Side-chain swaps in a nanobody against glutathione S-transferase Mu 2

Glutathione S-transferase Mu 2 is a detoxifying enzyme that attaches glutathione to electrophilic compounds. The site considered here spans helices and loops, and mixes charged residues with hydrophobic patches.

Target sequence: MPMTLGYWNIRGLAHSIRLLLEYTDSSYEEKKYTMGDAPDYDRSQWLNEKFKLGLDFPNLPYLIDGTHKITQSNAILRYIARKHNLCGESEKEQIREDILENQFMDSRMQLAKLCYDPDFEKLKPEYLQALPEMLKLYSQFLGKQPWFLGDKITFVDFIAYDVLERNQVFEPSCLDAFPNLKDFISRFEGLEKISAYMKSSRFLPRPVFTKMAVWGNK

Starting nanobody: EVQLVESGGGVVQPGRSLRLSCAASGFDQSGIFLSWVRQAPGKGLEWIGDINHAGGRFYNPSLKSLVTISRDDSTNTLYLQMNSLRAEDTAIYYCAKDDIGFTSDDDLWGKGTLVTVSS

Structure prediction before any mutation:
């Protein structure tokens, strides 16, 4: 039986999950929910199902795999990664894994907070001023390694790709000062399974956010 | 401190109407959905409907003809009007707040108010 990934018909929190599912050749299908247009933003497609799926903490995204019903995007990523040996193995790798999983979520939320704020244009300069320092720390953390935990790709690299690449979509020049991060993006996109997915009709890089966002809603 | 307090529950005869209230405090209304959800004895949660910050109202299709949601912005109070109540409408009724997140929200729930429909 294929797994079911449930989410809005957007990139959002599902991008890294979709990339990981495709990389691992996982059998999955998607339940995609559509949000209605402004000003009402009708959520009823999701809300009518939200409490009927048997989720312990009903939310999007969710992954259903037989009896396993999983919410939280990072938990979904770890679930898939454990099945395919894409987790950190040593204590050092696991510490780095835990740090990066949480740090990239913080970065993801910083961009989202800006893009959903009605004062987007007023706040954007502050975000752009802070962005180089955030990227510098990721650049230092990656160092000369091909992947964030070392020589082996892990699920954290899927999170990293999504967060770094969406910031590049937001500000195209943001990685110019960080050649190793640009190389990481190219290396990730050069993976055979990823390149194939990106050429397929299943690839959904846009919109980044829901219709309620000020930026990235198209 | 965010708080949601439901009231107006009780024992009511079949066929009658009932209006539930949810007093909301401690948060900015901008970008917020307020919802009604119920749980019948031995059953799962059932979404009734929501109202957004612009006054748009959306309902569970199976309940749409039986309920009306409204909001009084001056008192920050959410209402659920239920008509022609039946025994299967016996449930704990919760109001819930959904934050505007980019793709997923943490729900905040009231303690619920019990409605018993019985002769």
């Amino acid at each position: 039986m294929p797994m079911t990934l449930g989410y809005w018909n957007i990139r959002g929190l599902a991008h890294s999950i979709r990339l990981l599912l495709e990389y691992t050749d996982s059998s999955y299908e998607e339940k995609k929910y559509t949000m209605g247009d402004a000003p009402d933003y009708d959520r009823s497609q999701w809300l009518n199902e939200k409490f009927k799926l048997g989720l312990d903490f009903p939310n999007l995204p969710y992954l259903i795999d037989g009896t396993h019903k999983i919410t939280q995007s990072n938990a979904i990523l770890r679930y898939i990664a454990r099945k395919h040996n894409l987790c950190g193995e040593s204590e050092k790798e696991q510490i780095r894994e835990d740090i990066l999983e949480n740090q990239f979520m913080d970065s993801r939320m910083q961009l989202a907070k800006l893009c959903y704020d009605p004062d987007f244009e007023k706040l954007k300069p502050e975000y752009l001023q802070a962005l180089p320092e955030m990227l510098k720390l990721y650049s230092q953390f990656l160092g000369k390694q091909p992947w964030f935990l070392g020589d082996k790709i892990t699920f954290v690299d899927f999170i990293a790709y999504d967060v770094l690449e969406r910031n590049q979509v937001f500000e195209p020049s943001c990685l110019d000062a960080f050649p190793n991060l640009k190389d990481f993006i190219s290396r990730f996109e050069g993976l055979e399974k990823i390149s194939a997915y990106m050429k397929s009709s299943r690839f959904l890089p846009r919109p980044v956010f829901t219709k309620m966002a000020v930026w990235g809603n198209k | 401190e965010v708080q949601l307090v439901e009231s107006g529950g009780g024992v009511v005869q079949p066929g009658r109407s009932l209006r539930l209230s949810c007093a909301a405090s401690g948060f900015d209304q901008s970008g917020i959905f307020l919802s009604w959800v119920r749980q019948a004895p031995g059953k799962g949660l059932e979404w009734i409907g929501d109202i957004n910050h612009a006054g748009g109202r959306f309902y569970n299709p199976s309940l749409k003809s039986l309920v009306t949601i409204s909001r009084d912005d001056s008192t920050n109070t959410l209402y659920l009007q239920m008509n022609s109540l039946r025994a299967e409408d016996t449930a704990i009724y919760y109001c819930a707040k959904d934050d505007i997140g980019f793709t997923s929200d943490d729900d905040l729930w009231g303690k619920g108010t019990l409605v018993t429909v019985s002769s």

Numbering runs sequentially along each chain rather than following an antibody scheme. Initially, binder Asp50 and Asp98 form salt bridges with target Arg43, while binder Phe33 and Ile100 lie against target Met212. The nanobody's framework residues Val37, Leu45, Trp47 and Trp109 gather around target Phe51.

All structures and binding effects described here are computed estimates, and none has been measured. Each candidate is built from the baseline, the best design so far, and compared with it. Swaps always name binder residues.

1. Thr103→Gly removes a CDR3 side chain that grazes target Trp8, Leu13 and Leu60. With it in place, the target is predicted to be engaged about as well as by the baseline, which is kept. Glycine still brushes Leu13, while neighbouring binder Phe102 trades target Leu13, Arg108 and Phe209 for Lys113. The threonine seems to contribute little.

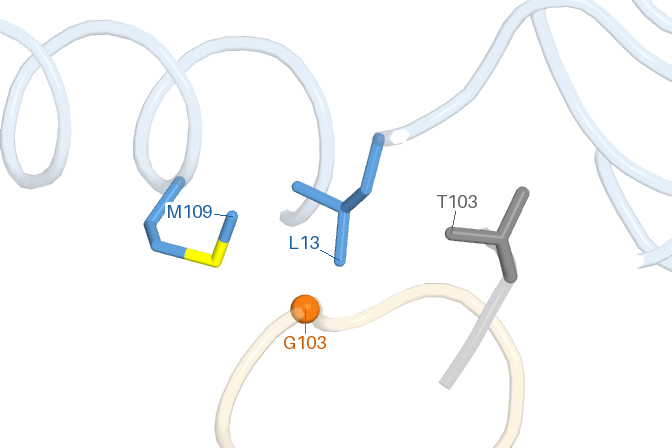
Thr103→Gly near target Leu13 and Met109, with the old side chain gray, the new residue orange and target residues blue. Throughout, dashed lines are the polar contacts of just the one model drawn; the text goes by what most predictions agree on, which may be fewer bonds.

2. Asp50→Leu/Thr103→Val replaces the CDR2 aspartate paired with target Arg43, along with the same lightly engaged threonine. Swapped into the baseline, the pair is expected to impair binding, and is dropped. No reliable pose emerges. Losing the salt bridge is a plausible cause, though neither swap is tested alone.

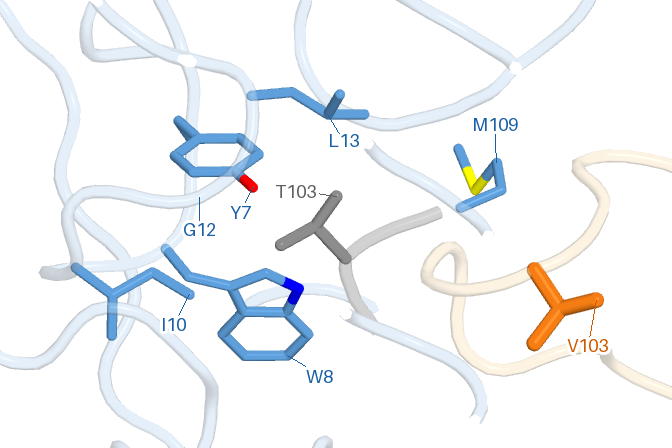
Thr103→Val, overlaid on the earlier pose near target Trp8, Leu13 and Met109.

3. Ser104→Thr adds a methyl group to a CDR3 residue that hydrogen-bonds to the backbone of target Leu60. Here predicted binding holds steady, and serine stays. Threonine lacks that bond and only skims target Asn59, suggesting that the bond is dispensable.

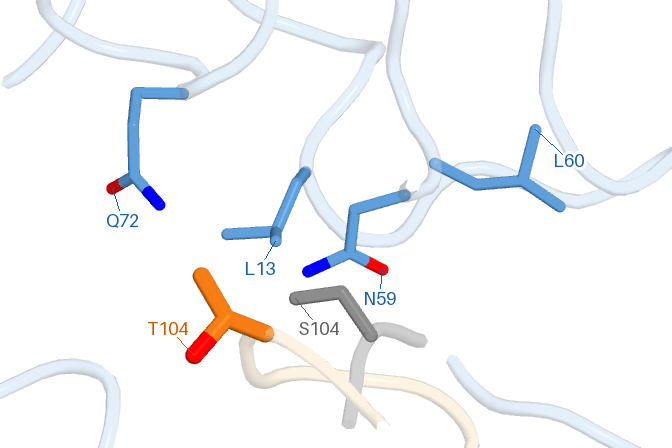
Ser104→Thr beside target Leu13, Asn59, Leu60 and Gln72.

4. Gly56→Asn/Phe58→Trp alters CDR2, where the glycine grazes target Asp40 and the phenylalanine rests on Asp40 and Asp42. The candidate is modelled as a looser binder and is set aside. Its placement is uncertain, but both swaps add bulk and may crowd this acidic loop.

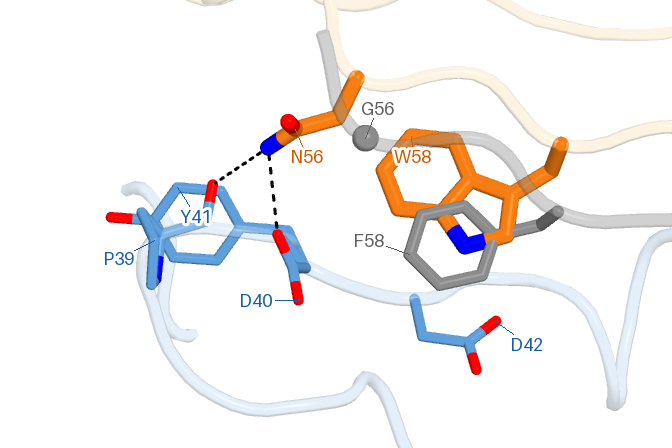
Gly56→Asn/Phe58→Trp along target Pro39 to Asp42.

5. Phe33→Tyr/Ser104→Met changes the CDR1 ring lying against target Tyr41, Arg43 and Met212, and the serine bonded to target Leu60. With both in place, predicted engagement is worse, so the baseline stands. There is no dependable structure to inspect. The added hydroxyl may fit poorly in a snug space, although the methionine could also be responsible.

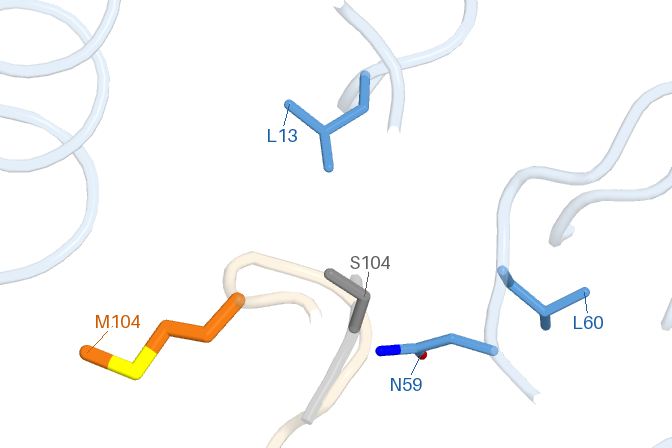
Ser104→Met, overlaid on the earlier pose near target Leu13, Asn59 and Leu60.

6. Asn52→Arg/Ile100→Leu replaces a CDR2 residue hydrogen-bonded to the backbone of target Asp40 and a CDR3 residue touching target Met212. The change leaves computed binding about the same and is not adopted. Arginine bonds to the backbone of target Pro39 and lies against Tyr41. Leucine keeps Met212, reaches target Arg43 and makes a backbone hydrogen bond to Trp8. These gains may be offset as binder Phe102 leaves target Leu13, Arg108 and Met109.

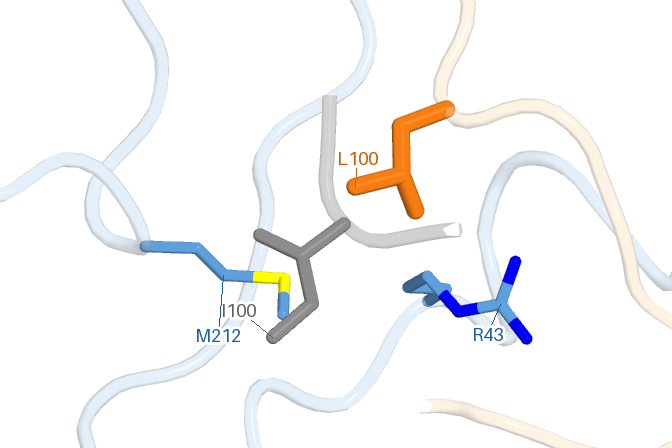
Ile100→Leu beside target Arg43 and Met212.

7. Phe102→Thr/Asp107→Lys alters two CDR3 residues. The phenylalanine sits among target Gly12, Leu13, Arg108, Met109, Ala112 and Phe209, while the aspartate has no consistent partner. Here the swaps lower predicted binding and are discarded. No pose is trustworthy, but threonine probably cannot fill the largely hydrophobic pocket, and the charge reversal may also matter.

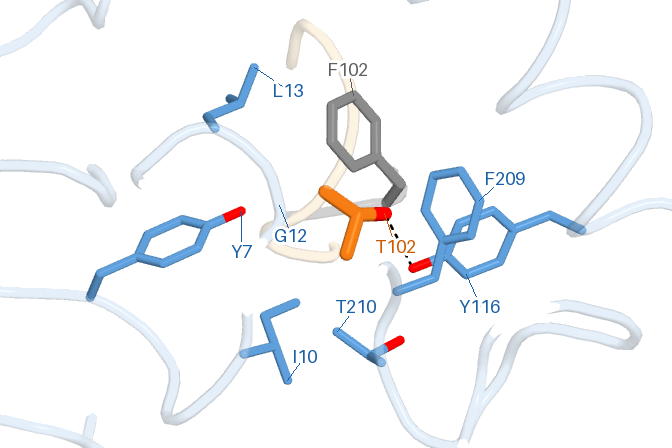
Phe102→Thr among target Gly12, Leu13, Tyr116 and Phe209.

8. Phe102→Arg/Asp105→Val replaces the same ring and a CDR3 aspartate whose backbone bonds to target Asn59. This candidate is expected to bind more loosely, and the baseline is retained. Again the complex cannot be placed with confidence. Burying a charge in the pocket could be costly, though the valine's share is unknown.

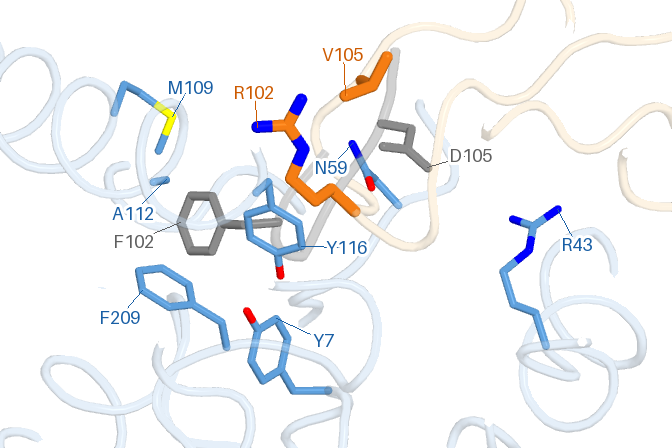
Phe102→Arg/Asp105→Val with target Asn59, Met109, Ala112, Tyr116 and Phe209.

9. Phe58→Val shrinks the CDR2 side chain resting on target Asp40 and Asp42. With valine in place, the target is predicted to be engaged far better, and this becomes the baseline. Valine keeps only Asp42, while binder Ile100 gains target Tyr116 and binder Trp47 and Phe102 shed some contacts. The contacts alone do not explain so large a gain; less bulk may let the nanobody settle more comfortably against the loop.

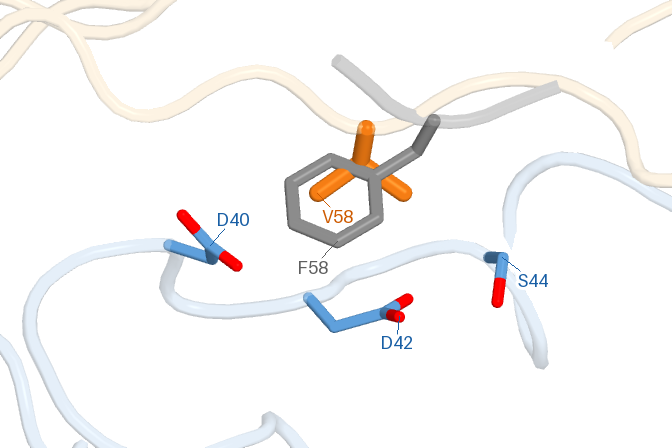
Phe58→Val beside target Asp40, Asp42 and Ser44.

10. Thr103→Glu/Asp105→Val changes a threonine that now leans on target Met109 and an aspartate that only brushes target Asn59 and Gln72. Swapped into the baseline, the pair boosts predicted binding and is carried forward. Glutamate lies against target Gly12, Leu13 and Phe209, while valine grazes Asn59. Glutamate's longer reach may help, as may removing a poorly paired charge at binder position 105.

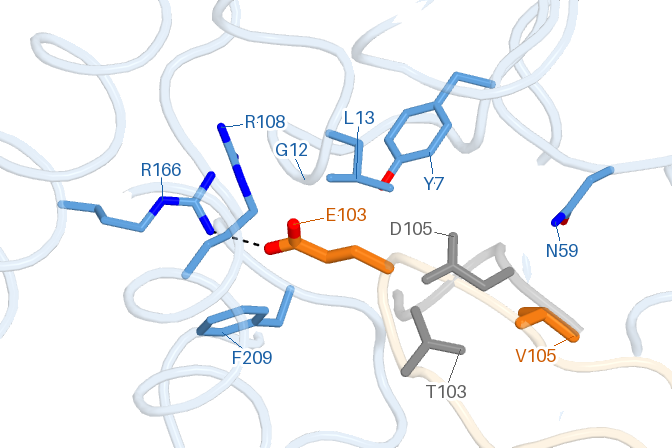
Thr103→Glu/Asp105→Val with target Gly12, Leu13, Asn59, Arg108 and Phe209.

11. His53→Phe replaces a CDR2 residue in slight contact with target Met212. Here computed binding stays level, so histidine remains. The new ring packs against target Tyr41 and Met212, a reminder that added contact need not bring a predicted benefit.

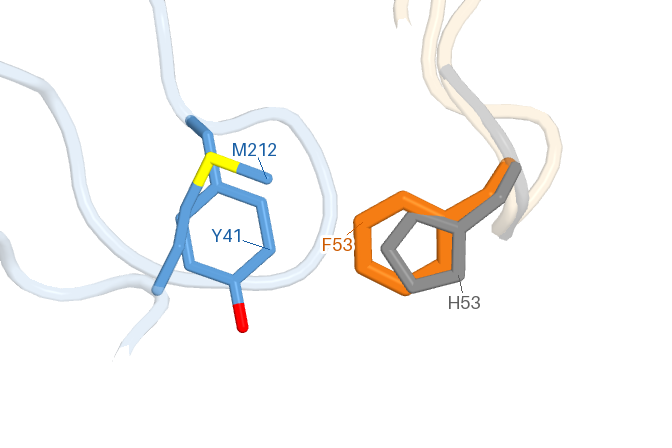
His53→Phe beside target Tyr41 and Met212.

12. Ser104→Lys lengthens a residue that has no persistent target contact in the current baseline. The candidate is predicted to be on par with the baseline and is not kept. Lysine finds no lasting partner either, which probably explains the indifference.

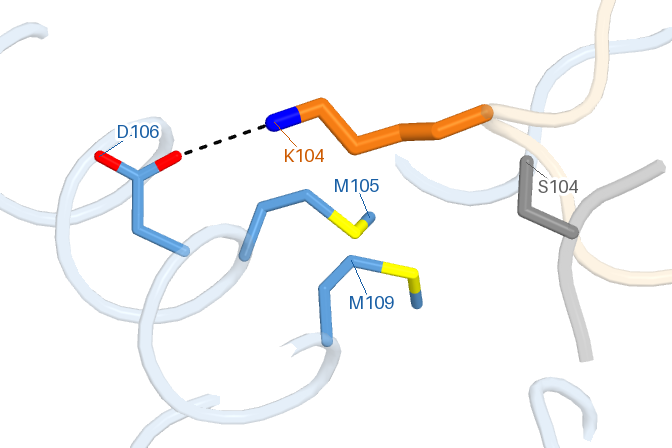
Ser104→Lys with target Met105, Asp106 and Met109.

13. Phe33→Val/Ile100→Val trims two residues that press on target Met212, the first also touching Arg43. With both in place, modelled engagement is far worse, and they are rejected. Binder Val33 keeps Arg43, and Val100 merely skims target Tyr116. Neither reaches Met212, a likely source of the loss.

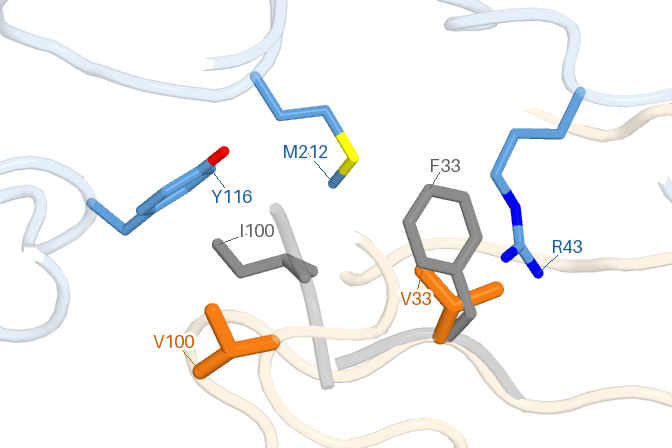
Phe33→Val/Ile100→Val near target Arg43, Tyr116 and Met212.

14. Phe33→Leu changes only the ring against target Arg43 and Met212. Introduced into the baseline, it severely impairs predicted binding and is dropped. Leucine also retains Arg43 and loses Met212. Hydrophobicity alone thus appears insufficient; a flat ring may be needed to meet both residues at once.

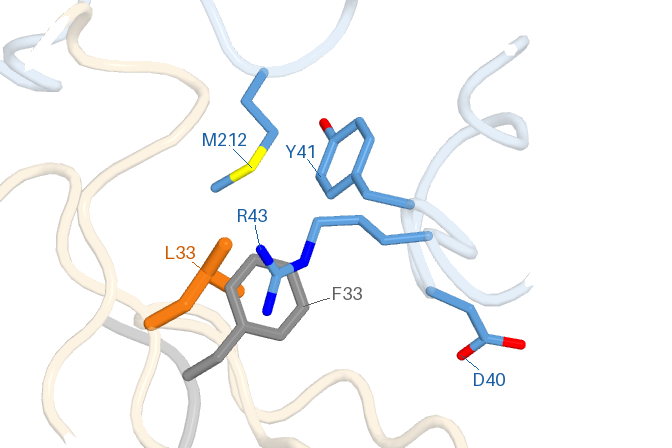
Phe33→Leu with target Asp40, Tyr41, Arg43 and Met212.

15. Arg57→Tyr/Val105→Tyr replaces CDR2 and CDR3 residues that lightly touch target Asp40 and Asn59, respectively. Here expected binding falls, and the baseline holds. Binder Tyr57 still grazes Asp40, and Tyr105 has no stable partner. Binder Trp47 regains target Phe51, and binder Asp98 adds a salt bridge to target Lys50, so the contacts offer no clear explanation.

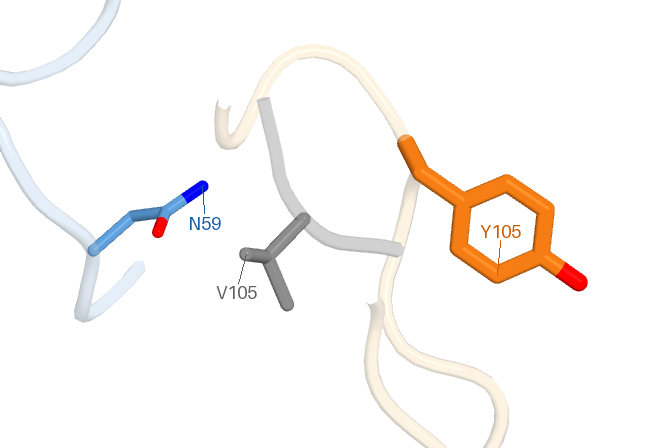
Val105→Tyr near target Asn59.

16. Asp98→Trp/Phe102→Trp replaces the CDR3 aspartate paired with target Arg43 and the ring now resting on target Ala112 and Lys113. The candidate is computed to bind more loosely and is set aside. Binder Trp98 contacts target Arg43, Leu47 and Phe51, while binder Trp102 spreads over target Leu13, Arg108, Ala112, Tyr116 and Phe209. The extra packing may fail to repay the lost salt bridge, though either swap could be at fault.

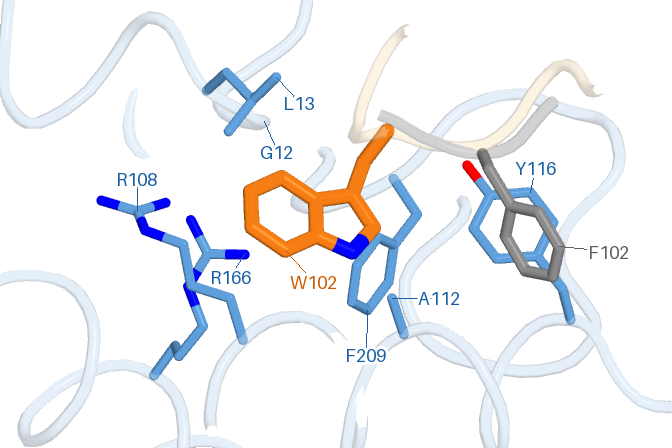
Phe102→Trp among target Leu13, Arg108, Ala112, Tyr116 and Phe209.

17. Gly56→Ile adds a branched side chain where CDR2 skims target Pro39 and Asp40. With it in place, predicted engagement is far worse, so glycine stays. Isoleucine packs against both residues, so lost contact is not the evident cause. The loop may need glycine's small size or backbone freedom, which would also fit the earlier candidate carrying asparagine here.

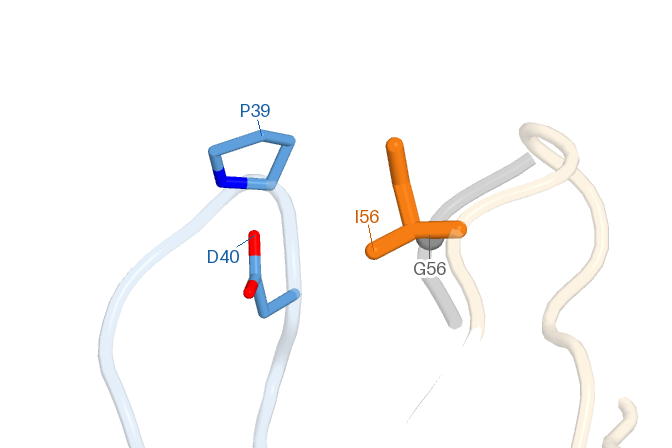
Gly56→Ile beside target Pro39 and Asp40.

18. Gly31→Arg/Asp106→Phe changes a CDR1 and a CDR3 residue, neither in regular contact with the target. Swapped into the baseline, the pair boosts predicted binding and is kept. Arginine hydrogen-bonds to the backbone of target Tyr116 and lies against Pro118. Phenylalanine meets target Phe51, which binder Val37 no longer packs against. Either new contact, or both, could account for the gain.

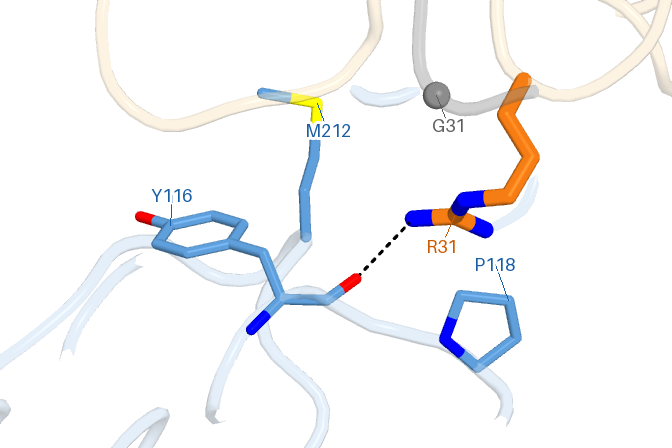
Gly31→Arg with target Tyr116, Pro118 and Met212.

The best design overall carries Gly31→Arg/Phe58→Val/Thr103→Glu/Asp105→Val/Asp106→Phe. It has a confidently modelled interface and is predicted to bind far better than the starting nanobody.

Final sequence: EVQLVESGGGVVQPGRSLRLSCAASGFDQSRIFLSWVRQAPGKGLEWIGDINHAGGRVYNPSLKSLVTISRDDSTNTLYLQMNSLRAEDTAIYYCAKDDIGFESVFDLWGKGTLVTVSS

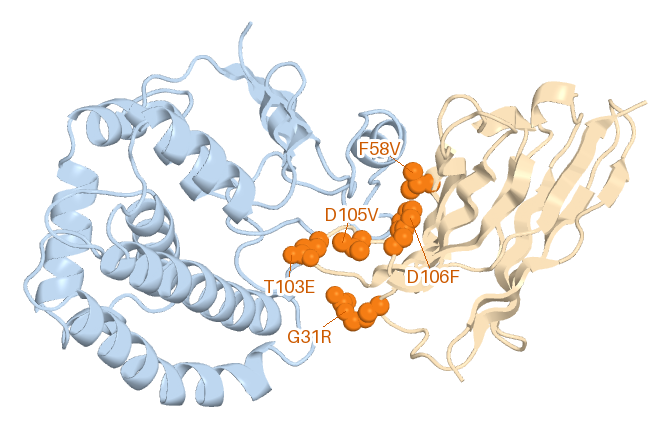
The final complex, with the target pale blue, the binder pale orange and side chains that differ from the start shown as orange spheres.

Against this target, the predictions favor a binder centred on target Arg43 and Met212. Aspartates at binder positions 50 and 98 pair with the arginine, Phe33 spans both residues, and isoleucine or leucine at 100 covers the methionine. Binder Phe102 suits the hydrophobic pocket of target Leu13, Met109, Ala112 and Tyr116, while framework Leu45, Trp47 and Trp109 cover the target's Ser44 to Phe51 stretch. Beside the target's acidic loop, small binder residues are preferred: glycine at 56 and valine at 58.

The predictions also favor binder Glu103 with Val105, and Arg31 with Phe106, although each is supported only as a pair. Binder positions 53 and 104 tolerate some variation. The clearest things to avoid are an aliphatic replacement for Phe33 and bulk at 56. Paired swaps suggest also avoiding the loss of either salt bridge, or a small or charged residue at 102.